# Mutating a minibinder against a gamma-butyrobetaine hydroxylase-like domain

The target is a gamma-butyrobetaine hydroxylase-like N-terminal domain-containing protein from Pseudomonadota.

Target sequence: MTKTGIPIPTAIKLHQKSQQLEVTFPGNSYLLPYEYLRVFSPSAEVRGHGNQEMTLIGGKKNVQITDIEAVGRYAIKLTFDDGHDSGLYTWQTLYELGRDYQTNWHQYLKRLEAAGLARSNDTSVKTFHPKHRD

Starting binder sequence: QKNKELKKKAKKIYEVYEEVFEEFGAESNLKYLEEAYEDFLENVLDDDDLSDEKKIKYFIQQILASIADLSEETRKKIAKKALKKLNQ

Structure prediction before any mutation:
């Protein structure tokens, strides 16, 4: 336990086949999809500044984590295969992400629908297609 | 073959939730339920690092996330009805 009462993980495991991070706290374990970790990254790029809304990012359904690195005794840094590596996931951040998964994911899906974005890179609007030449 | 019983259990869970989603008017959420089931079959089922218990826990987590836009009351009714049908 930290001095603030936030539990310290006893294990952190990458499950590359199922694309999920398992974070084990005393008495509880969370299974966090890589996509969720990516689109809720605690980086300035995603979180914004002040009272700004979080940046809405689509197209990450199949993102992979290529590296995990301990930062001090308080966080991990995750490197994603899209090059994103600027989020430091403190033990508090991991705990909150696990605790709030269903609420956060619901809000994310609503935001995607409202913005006309998709979870996958099936983005014919964004992808150049040779058939459109001429 | 290796995960035959787990695959059978997941199929039953999927079919029960599909029926219950329709019963409670959550037809617009069926696409997310189908995505959760496809992800389970393609990625989770064969993840040898996970116990069957954790695979099912994760599958249910994803199913419940697929209806997170519904009221807490409706989500609880769906989960209760699905559990009842699964125990029959």

All structures and outcomes here are computed predictions, not laboratory measurements.

1. The first candidate carries E35W, in the binder's second helix, and predicted affinity is essentially unchanged. Glutamate forms a salt bridge with target R119, whereas tryptophan lies against R119 and L109. Binder D39 takes over the salt bridge and Y32 gains contact with target K110, but K54 and K57 lose contacts. These changes may offset one another, and the starting design remains the baseline.

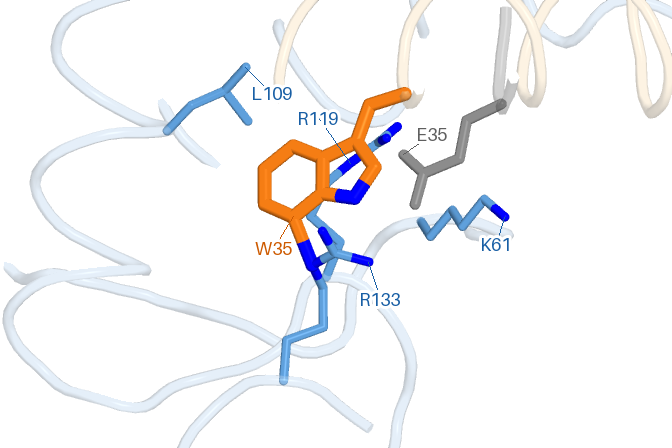
E35W is shown with the old side chain in gray, the new one in orange, and target K61, L109, R119 and R133 in blue. The close-ups each come from a single predicted structure, whose polar contacts are dashed; the text goes by what most predictions agree on, which may be fewer bonds.

2. With V44T and Q61K, predicted affinity falls sharply. Binder V44 only grazes target S18, but Q61, in the third helix, hydrogen-bonds to the backbone of target L31 and rests against Y101. Lysine may be a poor substitute for that neutral amide, although the candidate cannot be placed reliably and neither mutation is tested alone.

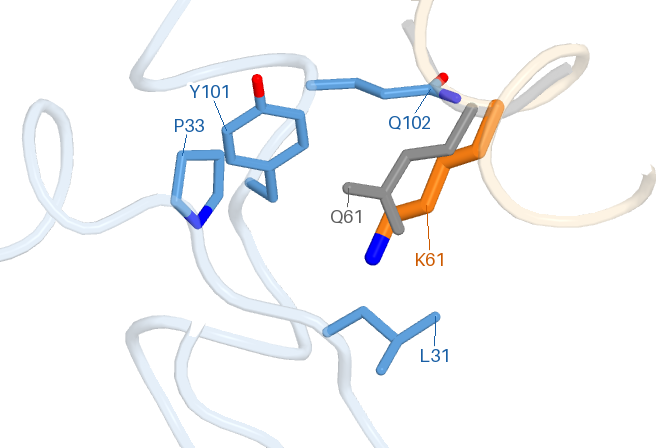
Q61K is laid onto the baseline pose beside target L31, P33, Y101 and Q102.

3. The candidate with K57E and Q61L is predicted to bind far more weakly. In the baseline, these third-helix residues hydrogen-bond to the backbone of a target strand, at S29 and L31 respectively. The new binding geometry is uncertain, but neither replacement side chain normally donates a hydrogen bond, which could loosen the hold on that strand.

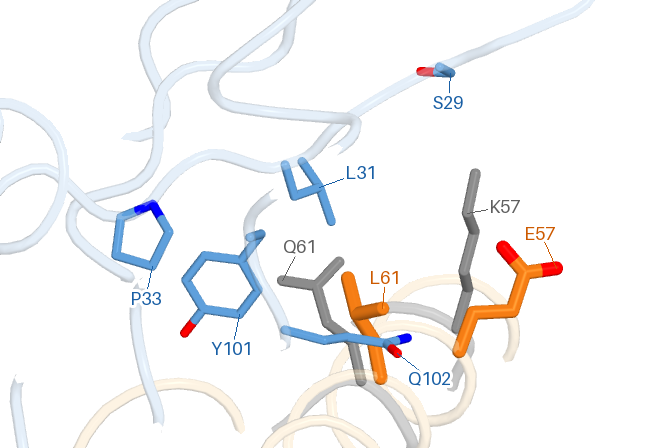
Q61L and K57E appear with target S29, L31, P33, Y101 and Q102.

4. Together, D46N and D49Y are predicted to impair binding severely. Both aspartates sit in the loop between the second and third helices, D46 brushing target K17 and D49 brushing K13 and H15. Such faint contacts do not explain why the candidate lacks a dependable pose. Losing two negative charges near target lysines may contribute.

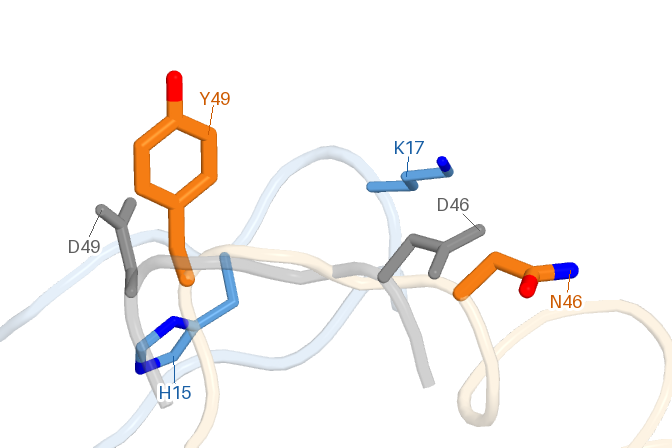
D49Y and D46N are drawn near target H15 and K17.

5. Pairing D49L with A65I is predicted to diminish binding greatly. The first mutation removes a loop charge near target K13 and H15, and the second enlarges a third-helix residue just within reach of target Y101 and W105. Lost attraction and crowding are both plausible causes, but there is no trustworthy model of the complex to distinguish them.

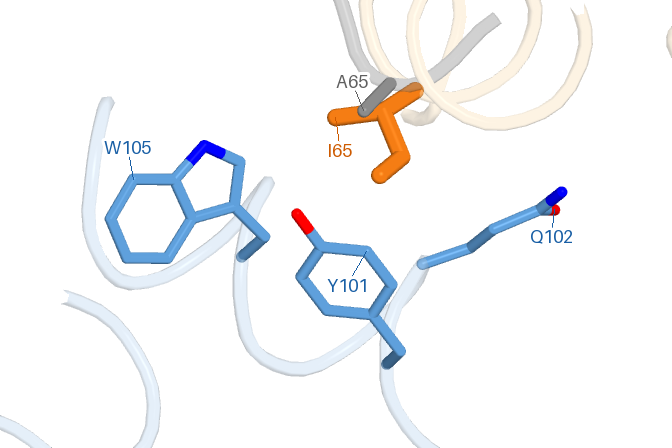
A65I is shown beside target Y101, Q102 and W105.

6. With E35Q, predicted affinity rises sharply. Glutamine replaces the salt bridge to target R119 with a hydrogen bond, and binder D39 forms its own salt bridge to that arginine, while K54 loses its packing against target E22. The D39 bridge also appears with E35W, so it is unlikely to explain the gain alone. Glutamine may suit the site because it keeps a polar bond to R119 without placing another negative charge one turn from D39. E35Q enters the baseline.

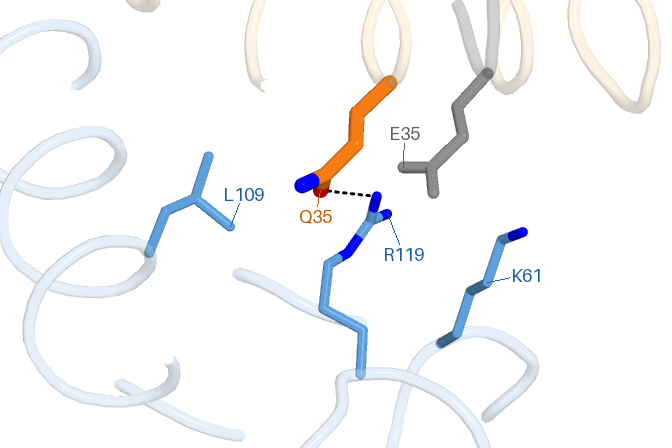
E35Q appears with target K61, L109 and R119.

7. I67Q, at the end of the third helix, is predicted to impair binding. Isoleucine scarcely reaches target H106, whereas the new residue makes a backbone hydrogen bond to it. However, binder A65 and S66 lose their own backbone bonds to H106, and E42 loses a salt bridge with target K61. These losses seem to outweigh both the new bond and added packing of A65 against target Y101.

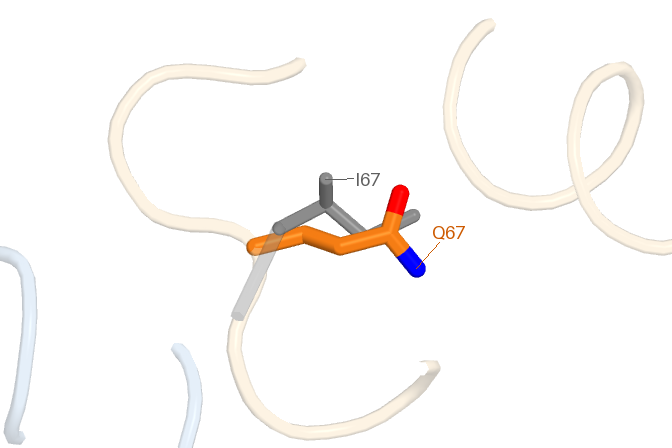
I67Q is shown with the old binder laid onto the new pose and no target residue close enough to draw.

8. The candidate carrying Y58F and Q62N is predicted to bind more tightly. Phenylalanine covers target Q20, L31 and P33 just as tyrosine does, suggesting that this largely nonpolar patch has no need for the hydroxyl. Asparagine, one methylene shorter than glutamine, keeps both the hydrogen bond and the packing with target Y101. The unchanged contacts do not explain the gain, and neither third-helix mutation can be credited separately. Both join the baseline.

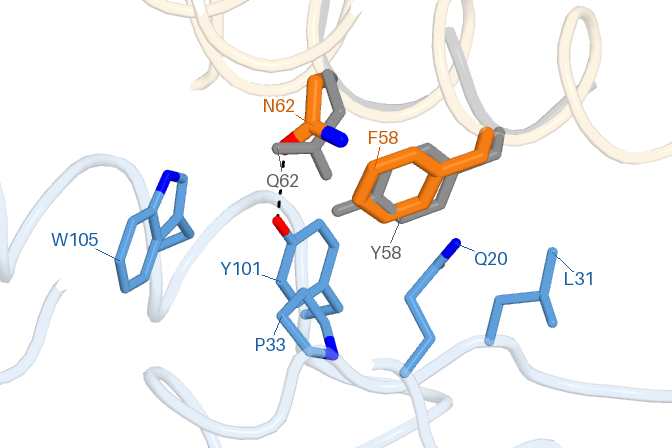
Y58F and Q62N are drawn with target Q20, L31, P33, Y101 and W105.

9. D46Q leaves predicted affinity about where it was, and the baseline stands. Either side chain only skims target K17. This loop charge therefore looks dispensable, which hints that the loss in candidate 4 owes more to D49Y or to the combination.

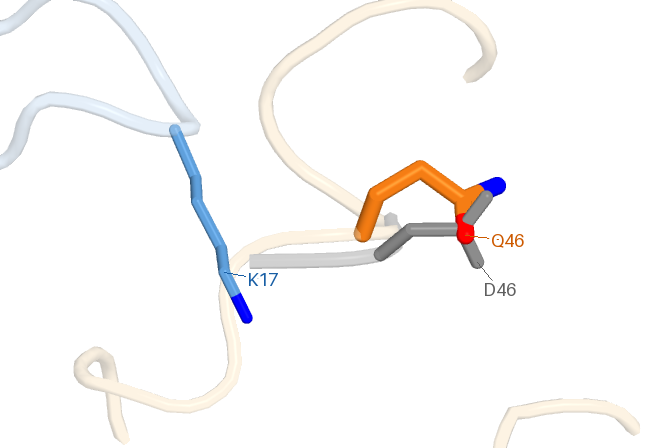
D46Q is shown next to target K17.

10. With N43H and D47E, predicted affinity holds steady. Binder position 43, in the second helix, switches its hydrogen bond from target Q19 to target N62. In the loop, glutamate keeps aspartate's bonds to the side chain and backbone of target S18, while its packing shifts from K17 to H15. Binder D46 adds a backbone bond to K17. The longer carboxylate apparently does the same job, and neither mutation is retained.

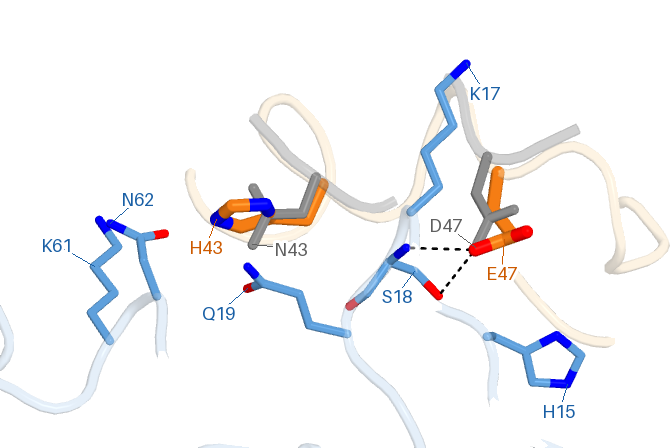
D47E and N43H appear with target H15, K17, S18, Q19, K61 and N62.

11. Y32S, in the second helix, is predicted to diminish binding. Tyrosine lies across H106, L109 and K110 of a target helix and hydrogen-bonds to E113, whereas serine hardly reaches L109. The salt bridge from binder K31 to target E113 and the bond from Q35 to target R119 also disappear, so the ring probably helps to position its neighbors.

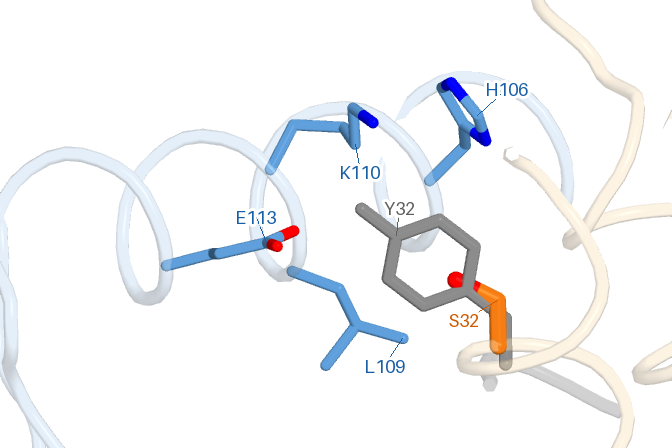
Y32S is drawn beside target H106, L109, K110 and E113.

12. With D47H alone, predicted affinity falls steeply. Aspartate nestles against target K17 and S18, bonding to the serine's backbone and side chain, while the histidine candidate has no well-defined binding mode. Since glutamate is tolerated in candidate 10, the site probably favors a carboxylate, which a bulkier, mostly neutral ring cannot mimic.

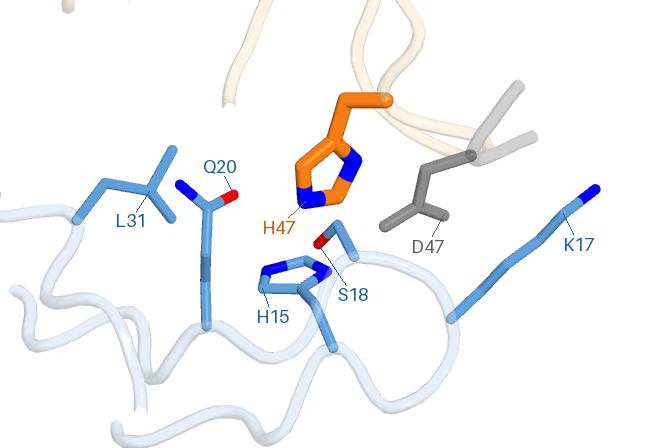
D47H is shown among target H15, K17, S18, Q20 and L31.

13. The candidate combining N62M and A65L is predicted to bind much more weakly. In the baseline, binder N62 hydrogen-bonds to target Y101, and A65 sits against Q102 with a backbone bond to H106. Methionine lacks the amide, and leucine may crowd the target helix, though the new pose is too uncertain to tell. Both candidates that enlarge A65 fare badly, but each carries a second mutation.

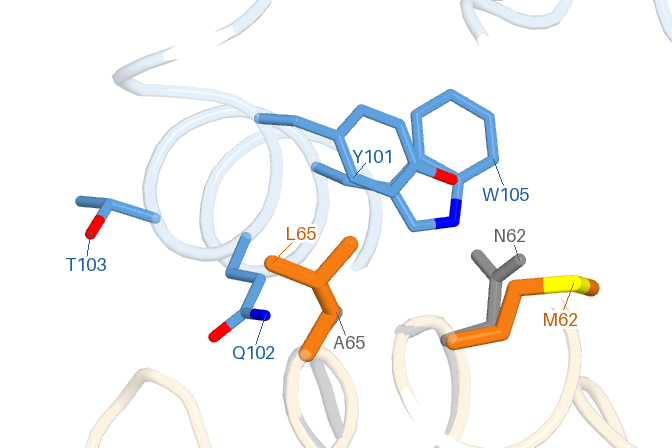
A65L and N62M are laid onto the baseline pose near target Y101, Q102, T103 and W105.

14. N43Q with L64S makes little difference to predicted affinity, and the baseline is kept. Glutamine preserves the hydrogen bond to target Q19, and binder position 64 makes only marginal contact with target Q102 as either leucine or serine. Binder A65 gains packing against target W105 without evident benefit.

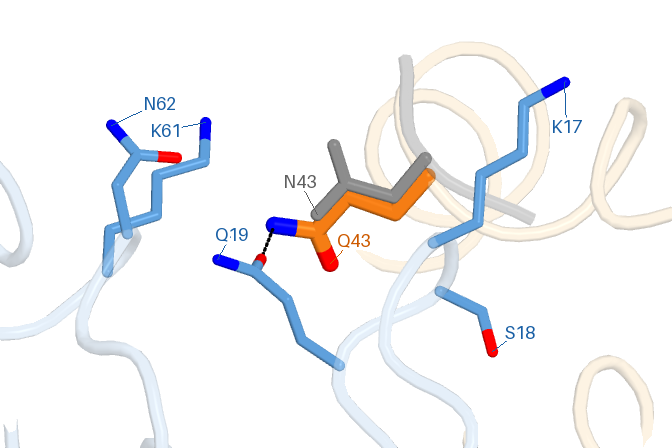
N43Q appears with target K17, S18, Q19, K61 and N62.

15. The Q61N candidate is predicted to bind about as tightly as the baseline and does not replace it. Glutamine's packing against target Y101 gives way to a hydrogen bond from asparagine to target Q102, apparently an even exchange between neutral amides.

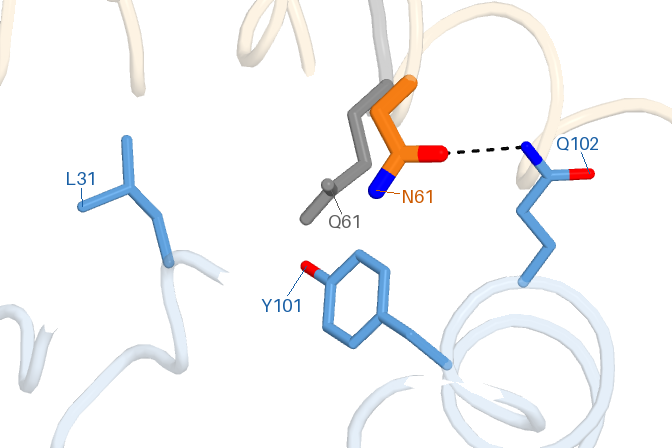
Q61N is drawn with target L31, Y101 and Q102.

16. When V44T is paired with Q61R, predicted affinity falls. Threonine, like valine, stays at the fringe of target S18 and Q20. Arginine keeps the contact with target Y101, reaches Q102 and bonds to the backbone of L31, so the contacts do not account for the decline. Positive charge at binder position 61 may be unfavorable, but V44T is present both here and in candidate 2 and could equally be responsible.

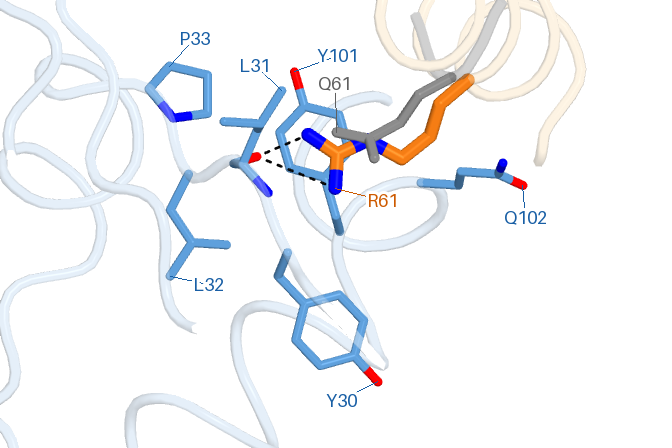
Q61R is shown beside target Y30, L31, L32, P33, Y101 and Q102.

The best design is candidate 8, which carries E35Q, Y58F and Q62N. Its interface is modelled with confidence, and it is predicted to bind far more tightly than the starting design.

Final binder sequence: QKNKELKKKAKKIYEVYEEVFEEFGAESNLKYLEQAYEDFLENVLDDDDLSDEKKIKFFIQNILASIADLSEETRKKIAKKALKKLNQ

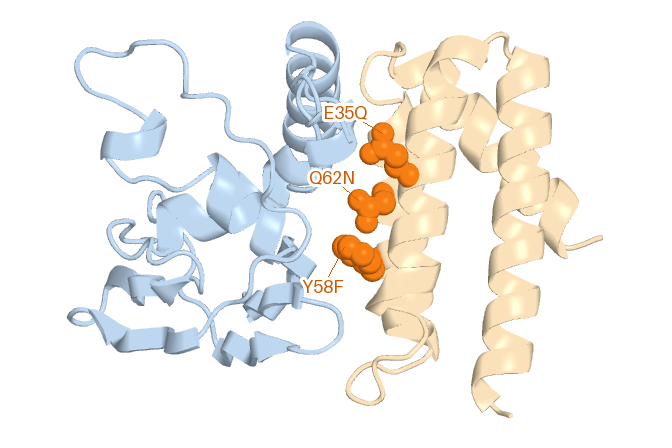
The final complex shows the target in pale blue and the binder in pale orange, with the mutated side chains as orange spheres.

Against this target, the predictions favor contacts spread over two binder helices and their connecting loop. The second helix does best with tyrosine at 32 against target H106, L109, K110 and E113, and neutral glutamine at 35 sharing target R119 with binder D39. The loop calls for a carboxylate at 47 to hold target S18. On the third helix, the favored combination is phenylalanine at 58 over target Q20, L31 and P33, with amides at 61 and 62 and a small alanine at 65 near target Y101 and Q102. Binder positions 43, 46 and 64 tolerate some variation.

The predictions argue against serine at binder position 32, histidine at 47 and glutamine at 67. More tentatively, since the evidence comes from paired mutations, they also discourage hydrophobic replacements for D49, charge reversal at 57, leucine or a positive charge at 61, methionine at 62, extra bulk at 65 and threonine at 44.